# Side-chain changes in a minibinder against a Streptomyces YwqK family antitoxin

The target was a toxin-antitoxin system YwqK family antitoxin from Streptomyces, possibly a single domain of it.

Target sequence: MKTRIEEDDCDFGDDMLVYHNGEPLTGEVVTRDAEGRMISLVHYVGGITSGPQTHWYADGSKKTEGTVMRGEAVGEWRSWHANGQLSEYTLFSQHGEYMRRQRWDKDGNLTVDKSYTA

Starting binder sequence: QSEEEEIIERIRKRAERFKKRKAGSSSSPRVFIFNIKGGVYPFSLNPSSSDVEAAIARVLERLRQ

All structures and binding effects below are model predictions, and experiments might show something different.

## The binder's first strand and its flanking loops

Step 1 changed the binder from F to H at position 34, I to V at position 36 and K to R at position 37, and predicted binding was weaker. F34, on the first strand, had rested against target M16, I36 had grazed target E7, and the backbone of loop residue K37 had hydrogen-bonded to E7. The variant could not be placed reliably, so the cause was unclear. The starting design remained the baseline.

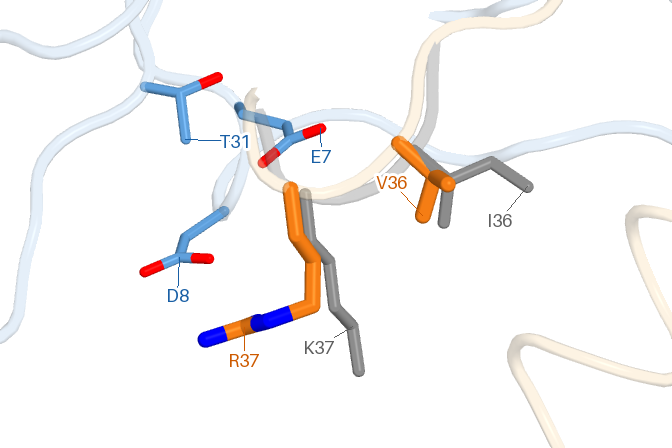
K to R at position 37 and I to V at position 36 near target E7, D8 and T31, with old side chains gray, new ones orange and target residues blue. In every panel, a dashed line is a polar contact in that particular model; the text counts only contacts that most of the models share.

Step 2 combined F to R at position 32, G to Q at position 38 and V to H at position 40, and was predicted to impair binding greatly. Binder F32 had lain against target E72 and V40 against target H55, while G38 sat close to target residues including I39, S40 and H55. No dependable complex emerged. Larger, polar side chains at 38 and 40 may have crowded the interface, and the baseline was kept.

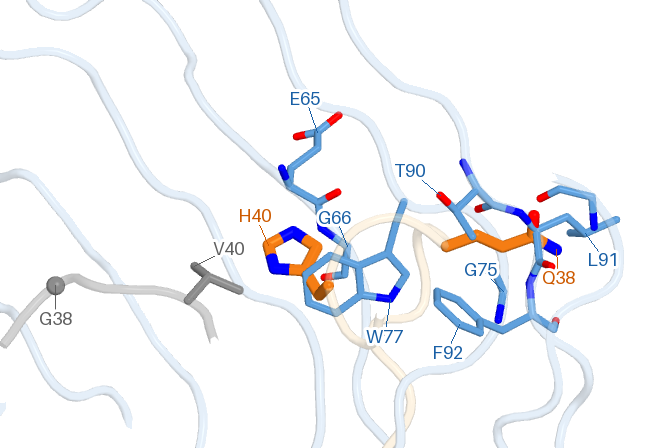
V to H at position 40 and G to Q at position 38, overlaid on the earlier pose, with target residues including E65, W77 and F92.

In step 3, R to H at position 17, R to Q at position 30 and I to E at position 36 were computed to be strongly unfavorable. Binder R30 had formed a salt bridge with target E72, leaned on target H95 and hydrogen-bonded to its backbone, while R17 had touched target M16. The variant's position was uncertain, but neutral Q could not have kept the salt bridge, and E36 may have been repelled by target E7. All were discarded.

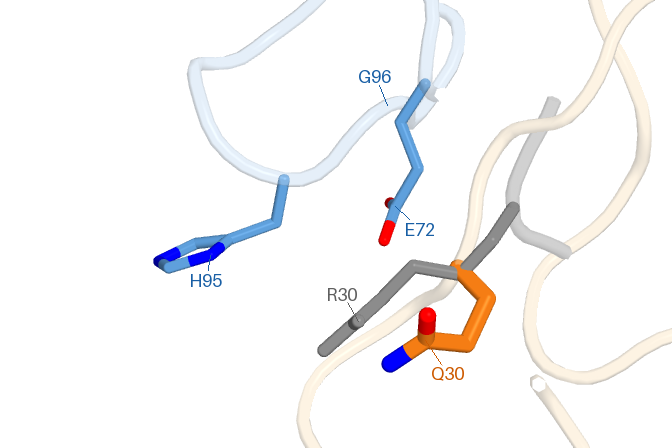
R to Q at position 30, overlaid on the earlier pose, with target E72, H95 and G96.

Step 4 introduced K to R at position 22, S to R at position 28 and S to G at position 49, which together were predicted to improve binding. Binder S28, in the loop before the first strand, had only rested on target E97. R28 kept that contact and added a salt bridge to E97 and a hydrogen bond to the backbone of target Y98. Elsewhere, the backbone of binder G38 gained a hydrogen bond to target H55, and binder R62 was no longer near the like-charged target R103. Positions 22 and 49 made no lasting contact, so the new charge pair was the likeliest explanation, though untested alone. This variant became the baseline.

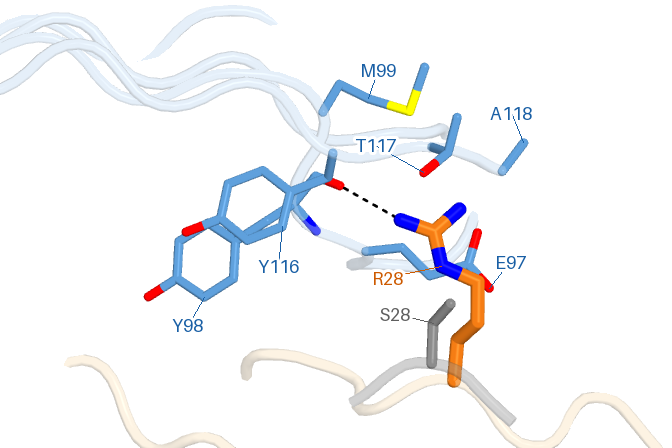
S to R at position 28, with target residues including E97, Y98 and M99.

Step 5 made R to P at position 28, R to V at position 30 and K to E at position 37, and was predicted to be severely damaging. No reliable binding arrangement was found. The changes removed the binder arginines paired with target E97 and E72 and put an acid near target E7, so poorer charge matching was a plausible cause. The baseline stood.

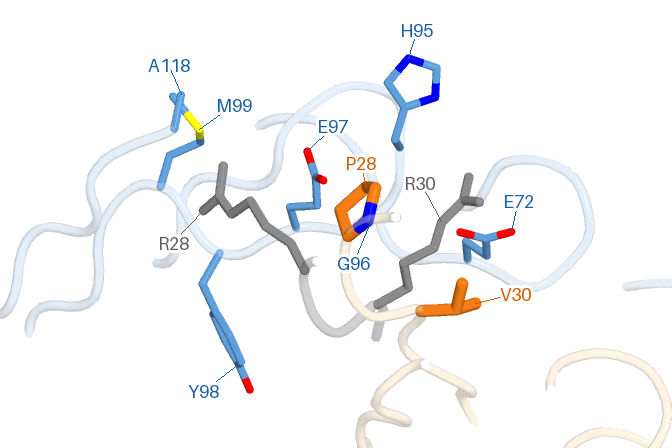
R to P at position 28 and R to V at position 30, overlaid on the earlier pose, with target residues including E72, H95 and E97.

## The first helix and the surrounding scaffold

In step 6, R to L at position 14, R to Q at position 17 and K to R at position 37 were predicted to boost binding. On the binder's first helix, R14 had lain against target M16 and R17 had hydrogen-bonded to the backbone of target D15; L14 and Q17 only brushed this region. R37 lost the backbone hydrogen bond to target E7 and lightly touched E7, T31 and I39. Leucine suits a methionine neighbor, but these looser contacts did not explain the gain. The variant was adopted as the baseline.

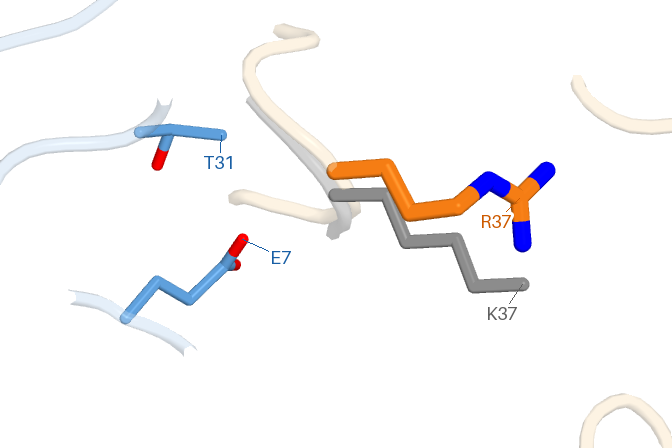
K to R at position 37, with target E7 and T31.

Step 7 changed I to V at position 8, P to A at position 47 and S to V at position 50, and predicted binding was weaker. None of these binder positions held a stable target contact before or after. Binder K13 lost its hydrogen bond to the backbone of target D14, perhaps because the first helix shifted. The changes were dropped.

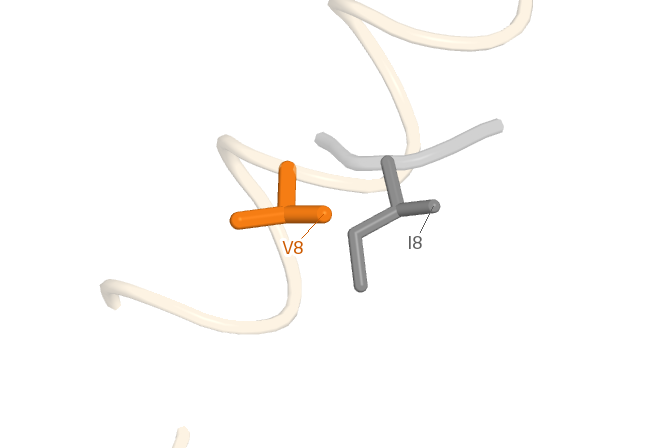
I to V at position 8, with no target residue near enough to draw.

Step 8 brought E to Q at position 6, F to L at position 34 and Y to F at position 41, and was computed to be favorable. Binder F34 had by then lost its steady contact with target M16, and none of these positions engaged the target consistently in either design. The contacts thus offered no explanation. All were carried into the new baseline.

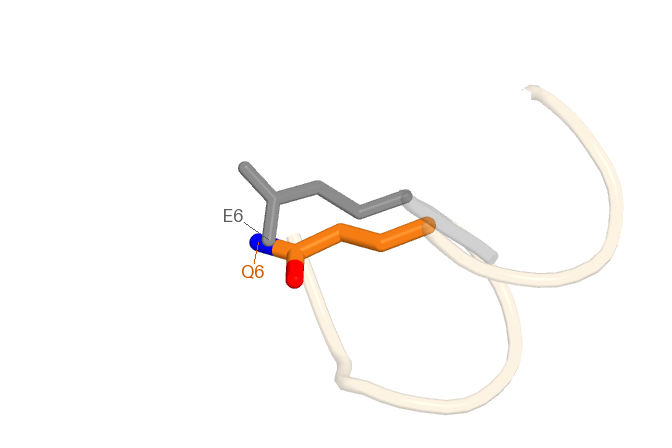
E to Q at position 6, with no target residue within drawing range.

## The two strands and their supporting helices

In step 9, R to Q at position 30, F to S at position 32 and I to F at position 33 were predicted to diminish binding sharply. Binder I33 had nestled against target V68, A73 and W77, with its backbone hydrogen-bonded to that of target G71. The variant's placement was unreliable. An aromatic ring may have been too bulky for this hydrophobic site, but the side chains of binder R30 and F32, both contacting target E72, were removed as well. The baseline was unchanged.

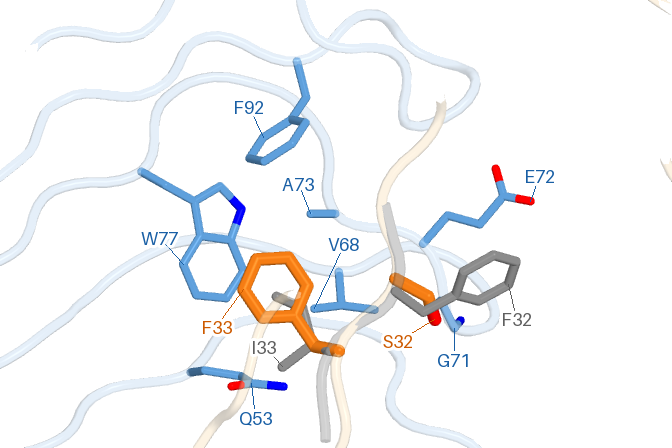
I to F at position 33 and F to S at position 32, with target residues including V68, E72, A73 and W77.

Step 10 combined K to R at position 19, S to A at position 44 and N to S at position 46, and was predicted to be tolerated, with binding about the same. These binder sites had no persistent target contact either way. Binder R10 came to rest on target F12 without evident benefit, and the baseline was retained.

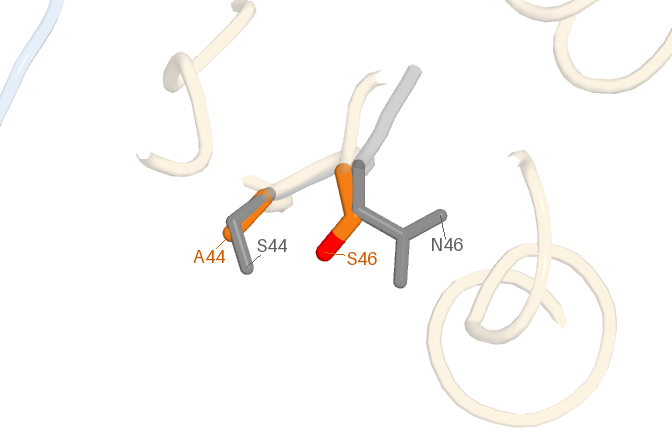
S to A at position 44 and N to S at position 46, with no target residue near enough to draw.

Step 11 made F to Y at position 41, F to L at position 43 and N to S at position 46, a set predicted to be advantageous. Neither the old nor the new residues, on the binder's second strand and the following loop, contacted the target steadily. Any benefit was presumably indirect, perhaps through the binder's own fold. This variant, with Y41 restored, became the baseline.

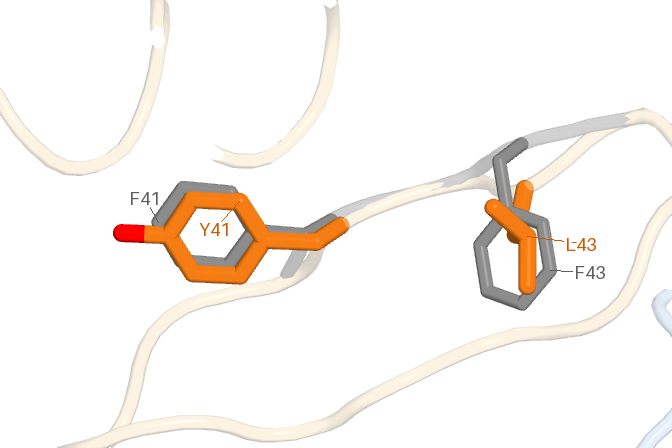
F to Y at position 41 and F to L at position 43, with no target residue within drawing range.

Step 12, with Q to E at position 6, I to V at position 11 and Y to F at position 41, was computed to be unfavorable. No target contacts at these binder positions accounted for it. F41 had also been part of the favorable step 8, so it could not simply be blamed. The baseline stayed.

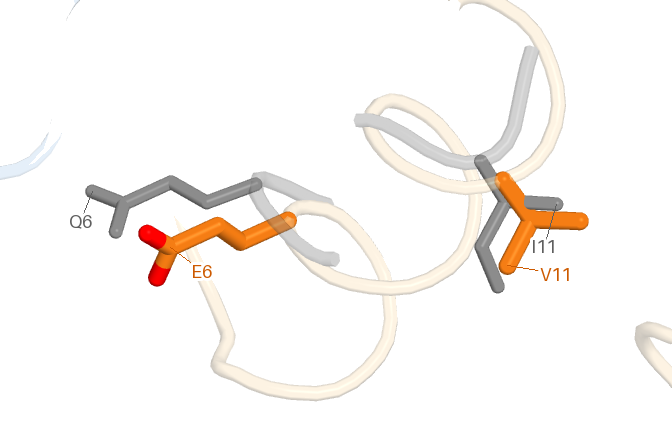
Q to E at position 6 and I to V at position 11, with no target residue close enough to show.

In step 13, I to V at position 8, I to V at position 11 and A to L at position 55 were predicted to impair binding. None held a steady target contact, yet the interface along the first helix rearranged. Binder K13 exchanged its hydrogen bond to the backbone of target D14 for a salt bridge with that residue, binder R10 met target F12, and binder R21 hydrogen-bonded to the backbone of target R70. As in steps 7 and 12, shortening a helix isoleucine may have disturbed the binder's internal packing. The variant was set aside.

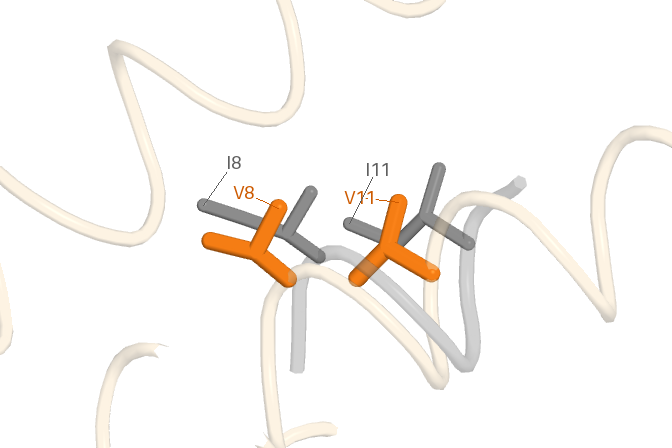
I to V at positions 8 and 11, with the old binder overlaid on the new pose and no target residue near enough to draw.

## The surface around target H55, W77 and F92

Step 14 introduced Q to W at position 17, I to P at position 33 and V to K at position 40, and predicted binding was far weaker. Binder Q17 had only skimmed target M16, whereas V40 had sat against target H55 and W77. No trustworthy pose resulted. Proline lacks the backbone NH used in strand pairing and may have disrupted the link to target G71, while lysine would have brought charge to an aromatic surface. The baseline was kept.

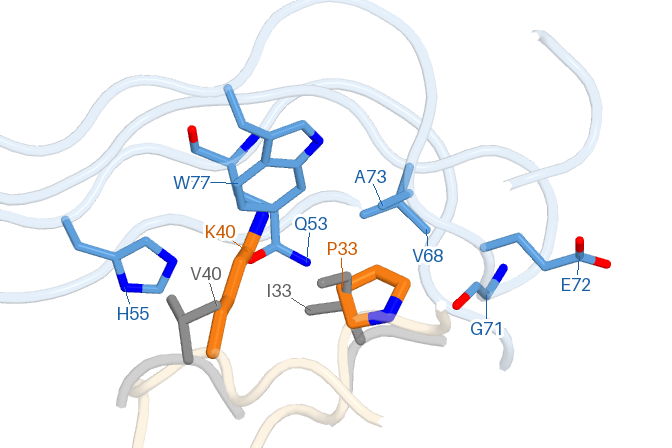
I to P at position 33 and V to K at position 40, overlaid on the earlier pose, with target residues including H55, G71 and W77.

In step 15, L to R at position 14, R to P at position 37 and V to P at position 40 were predicted to be damaging. Binder R14 touched target M16 as L14 had, and P40 kept target H55 and W77 while reaching T64. However, P37 lost the light contacts of R37, binder N35 lost its packing against target V42 and hydrogen bond to Q53, and binder G38 lost its bond to H55. The prolines may have reshaped the turn between the strands. None was retained.

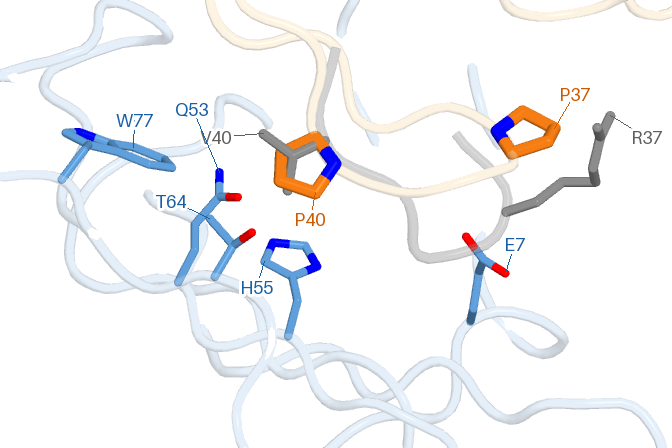
V to P at position 40 and R to P at position 37, with target residues including E7, Q53, H55 and W77.

Step 16 changed S to T at position 26, V to A at position 31 and R to L at position 37, and was predicted to diminish binding. Binder T26 turned a glancing contact with target E97 into a hydrogen bond, and L37 grazed the same residues as R37. A31 kept the backbone bonds to target A73 and G96 and still touched F92 and Y98, but probably covered those rings less fully than valine. Binder R28 gained contact with target M99 and T117 but lost its bond to Y98, and binder R30 and N35 lost packing against target H95 and V42, respectively. The baseline held.

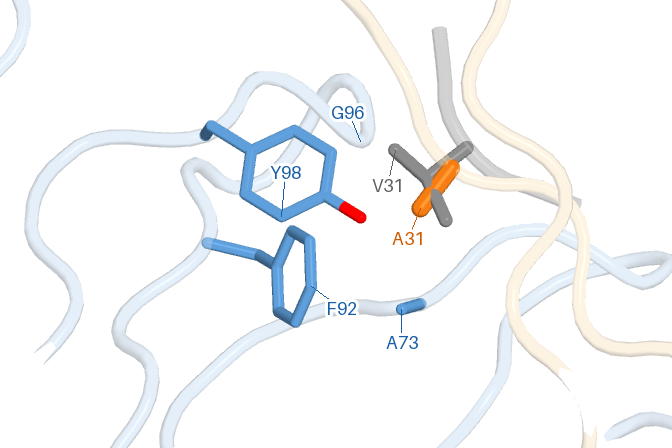
V to A at position 31, with target A73, F92, G96 and Y98.

Step 17 combined R to V at position 10, I to L at position 33 and G to Y at position 38, and was computed to be highly unfavorable. Binder R10 had only brushed target M16. The complex could not be modelled with confidence. Leucine branches differently from isoleucine and may have fitted poorly against target V68 and W77, while tyrosine may have overfilled the turn where G38 bonded to target H55. The changes were discarded.

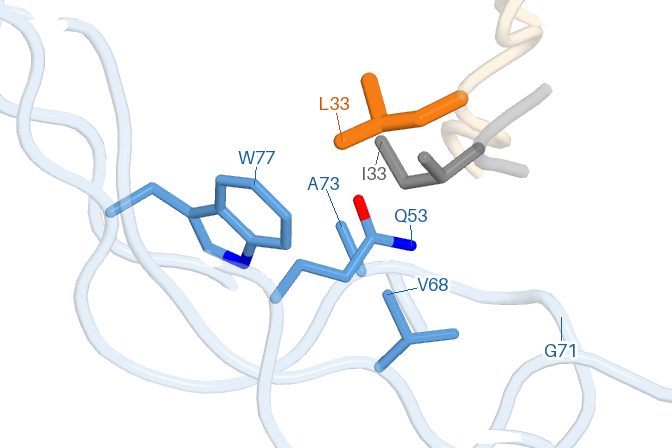
I to L at position 33, with target residues including V68, A73 and W77.

With F to P at position 32, R to K at position 37 and A to L at position 55, predicted binding in step 18 was weaker. Binder P32 only grazed target G71 and E72, and binder F18 now lay against both. K37 kept the light contacts of R37, and position 55 still had no steady contact. Binder V31 lost its backbone bond to target G96 and binder R28 its bond to target Y98, suggesting that proline had distorted the strand. The baseline remained.

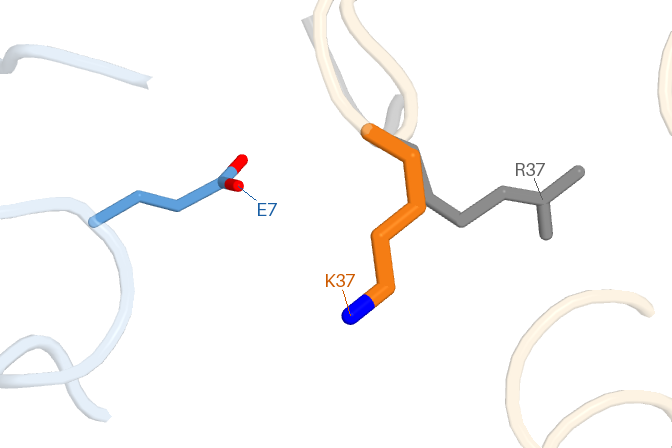
R to K at position 37, with target E7.

Step 19 made K to H at position 13, Q to I at position 17 and I to W at position 33, and was predicted to impair binding severely. Binder K13 had hydrogen-bonded to the backbone of target D14 and rested on M16, which Q17 only skimmed. The variant had no well-defined position on the target. Tryptophan was probably too large for the site of I33, although the helix changes could have contributed. It was not adopted.

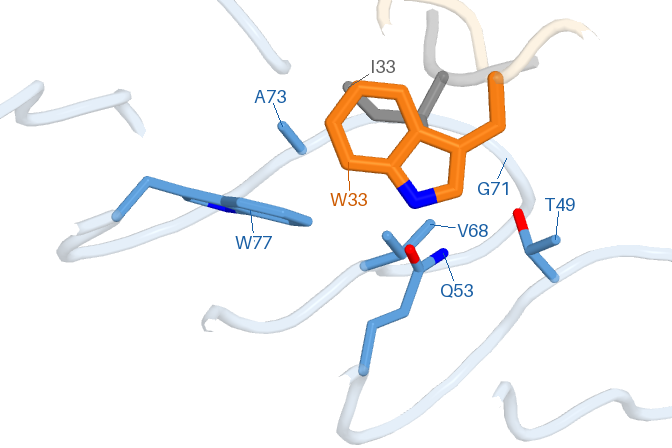
I to W at position 33, with target residues including Q53, V68, A73 and W77.

## The interface as a whole

The best design was the baseline from step 11, which also carried the changes of steps 4, 6 and 8, with position 41 returned to Y. Its predicted binding was far stronger than that of the starting design, and its interface was modelled with confidence.

Final binder sequence: QSEEEQIIERIRKLAEQFKKRRAGSSSRPRVFILNIRGGVYPLSLSPSGSDVEAAIARVLERLRQ

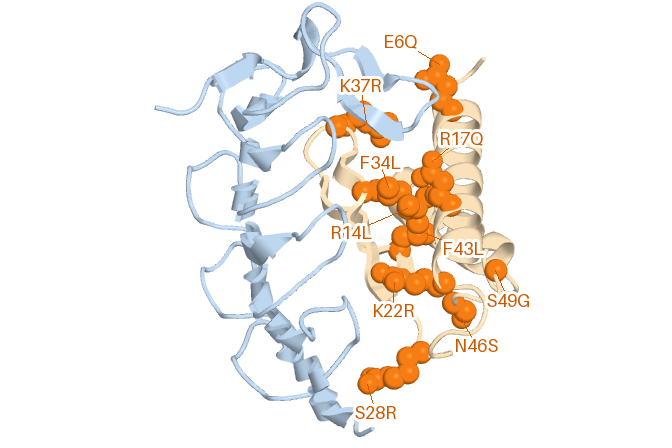
The final complex, with the target pale blue, the binder pale orange and side chains that differ from the start as orange spheres.

The predictions favored a binder strand paired through its backbone with target G71, A73 and G96. Along it, branched hydrophobic side chains suited the target: V31 against F92 and Y98, and I33 against V68, A73 and W77, with binder F32 resting on target E72. Every variant replacing I33, whether with F, P, L or W, fared far worse, though always alongside other changes.

Around that strand, the predictions favored arginines at binder positions 28 and 30 to pair with target E97 and E72. They also favored polar N35 beside target V42 and Q53, glycine at position 38 by target H55, and compact, nonpolar V40 against target H55 and W77. On the first helix, binder K13 and L14 covered target M16, with K13 also bonding to the backbone of target D14.

The predictions argued against prolines in the strands or the turn between them, bulky side chains at binder positions 33 and 38, loss of the paired arginines, and shortening of binder I8 or I11. Because changes were always made in groups, these preferences remained inferences.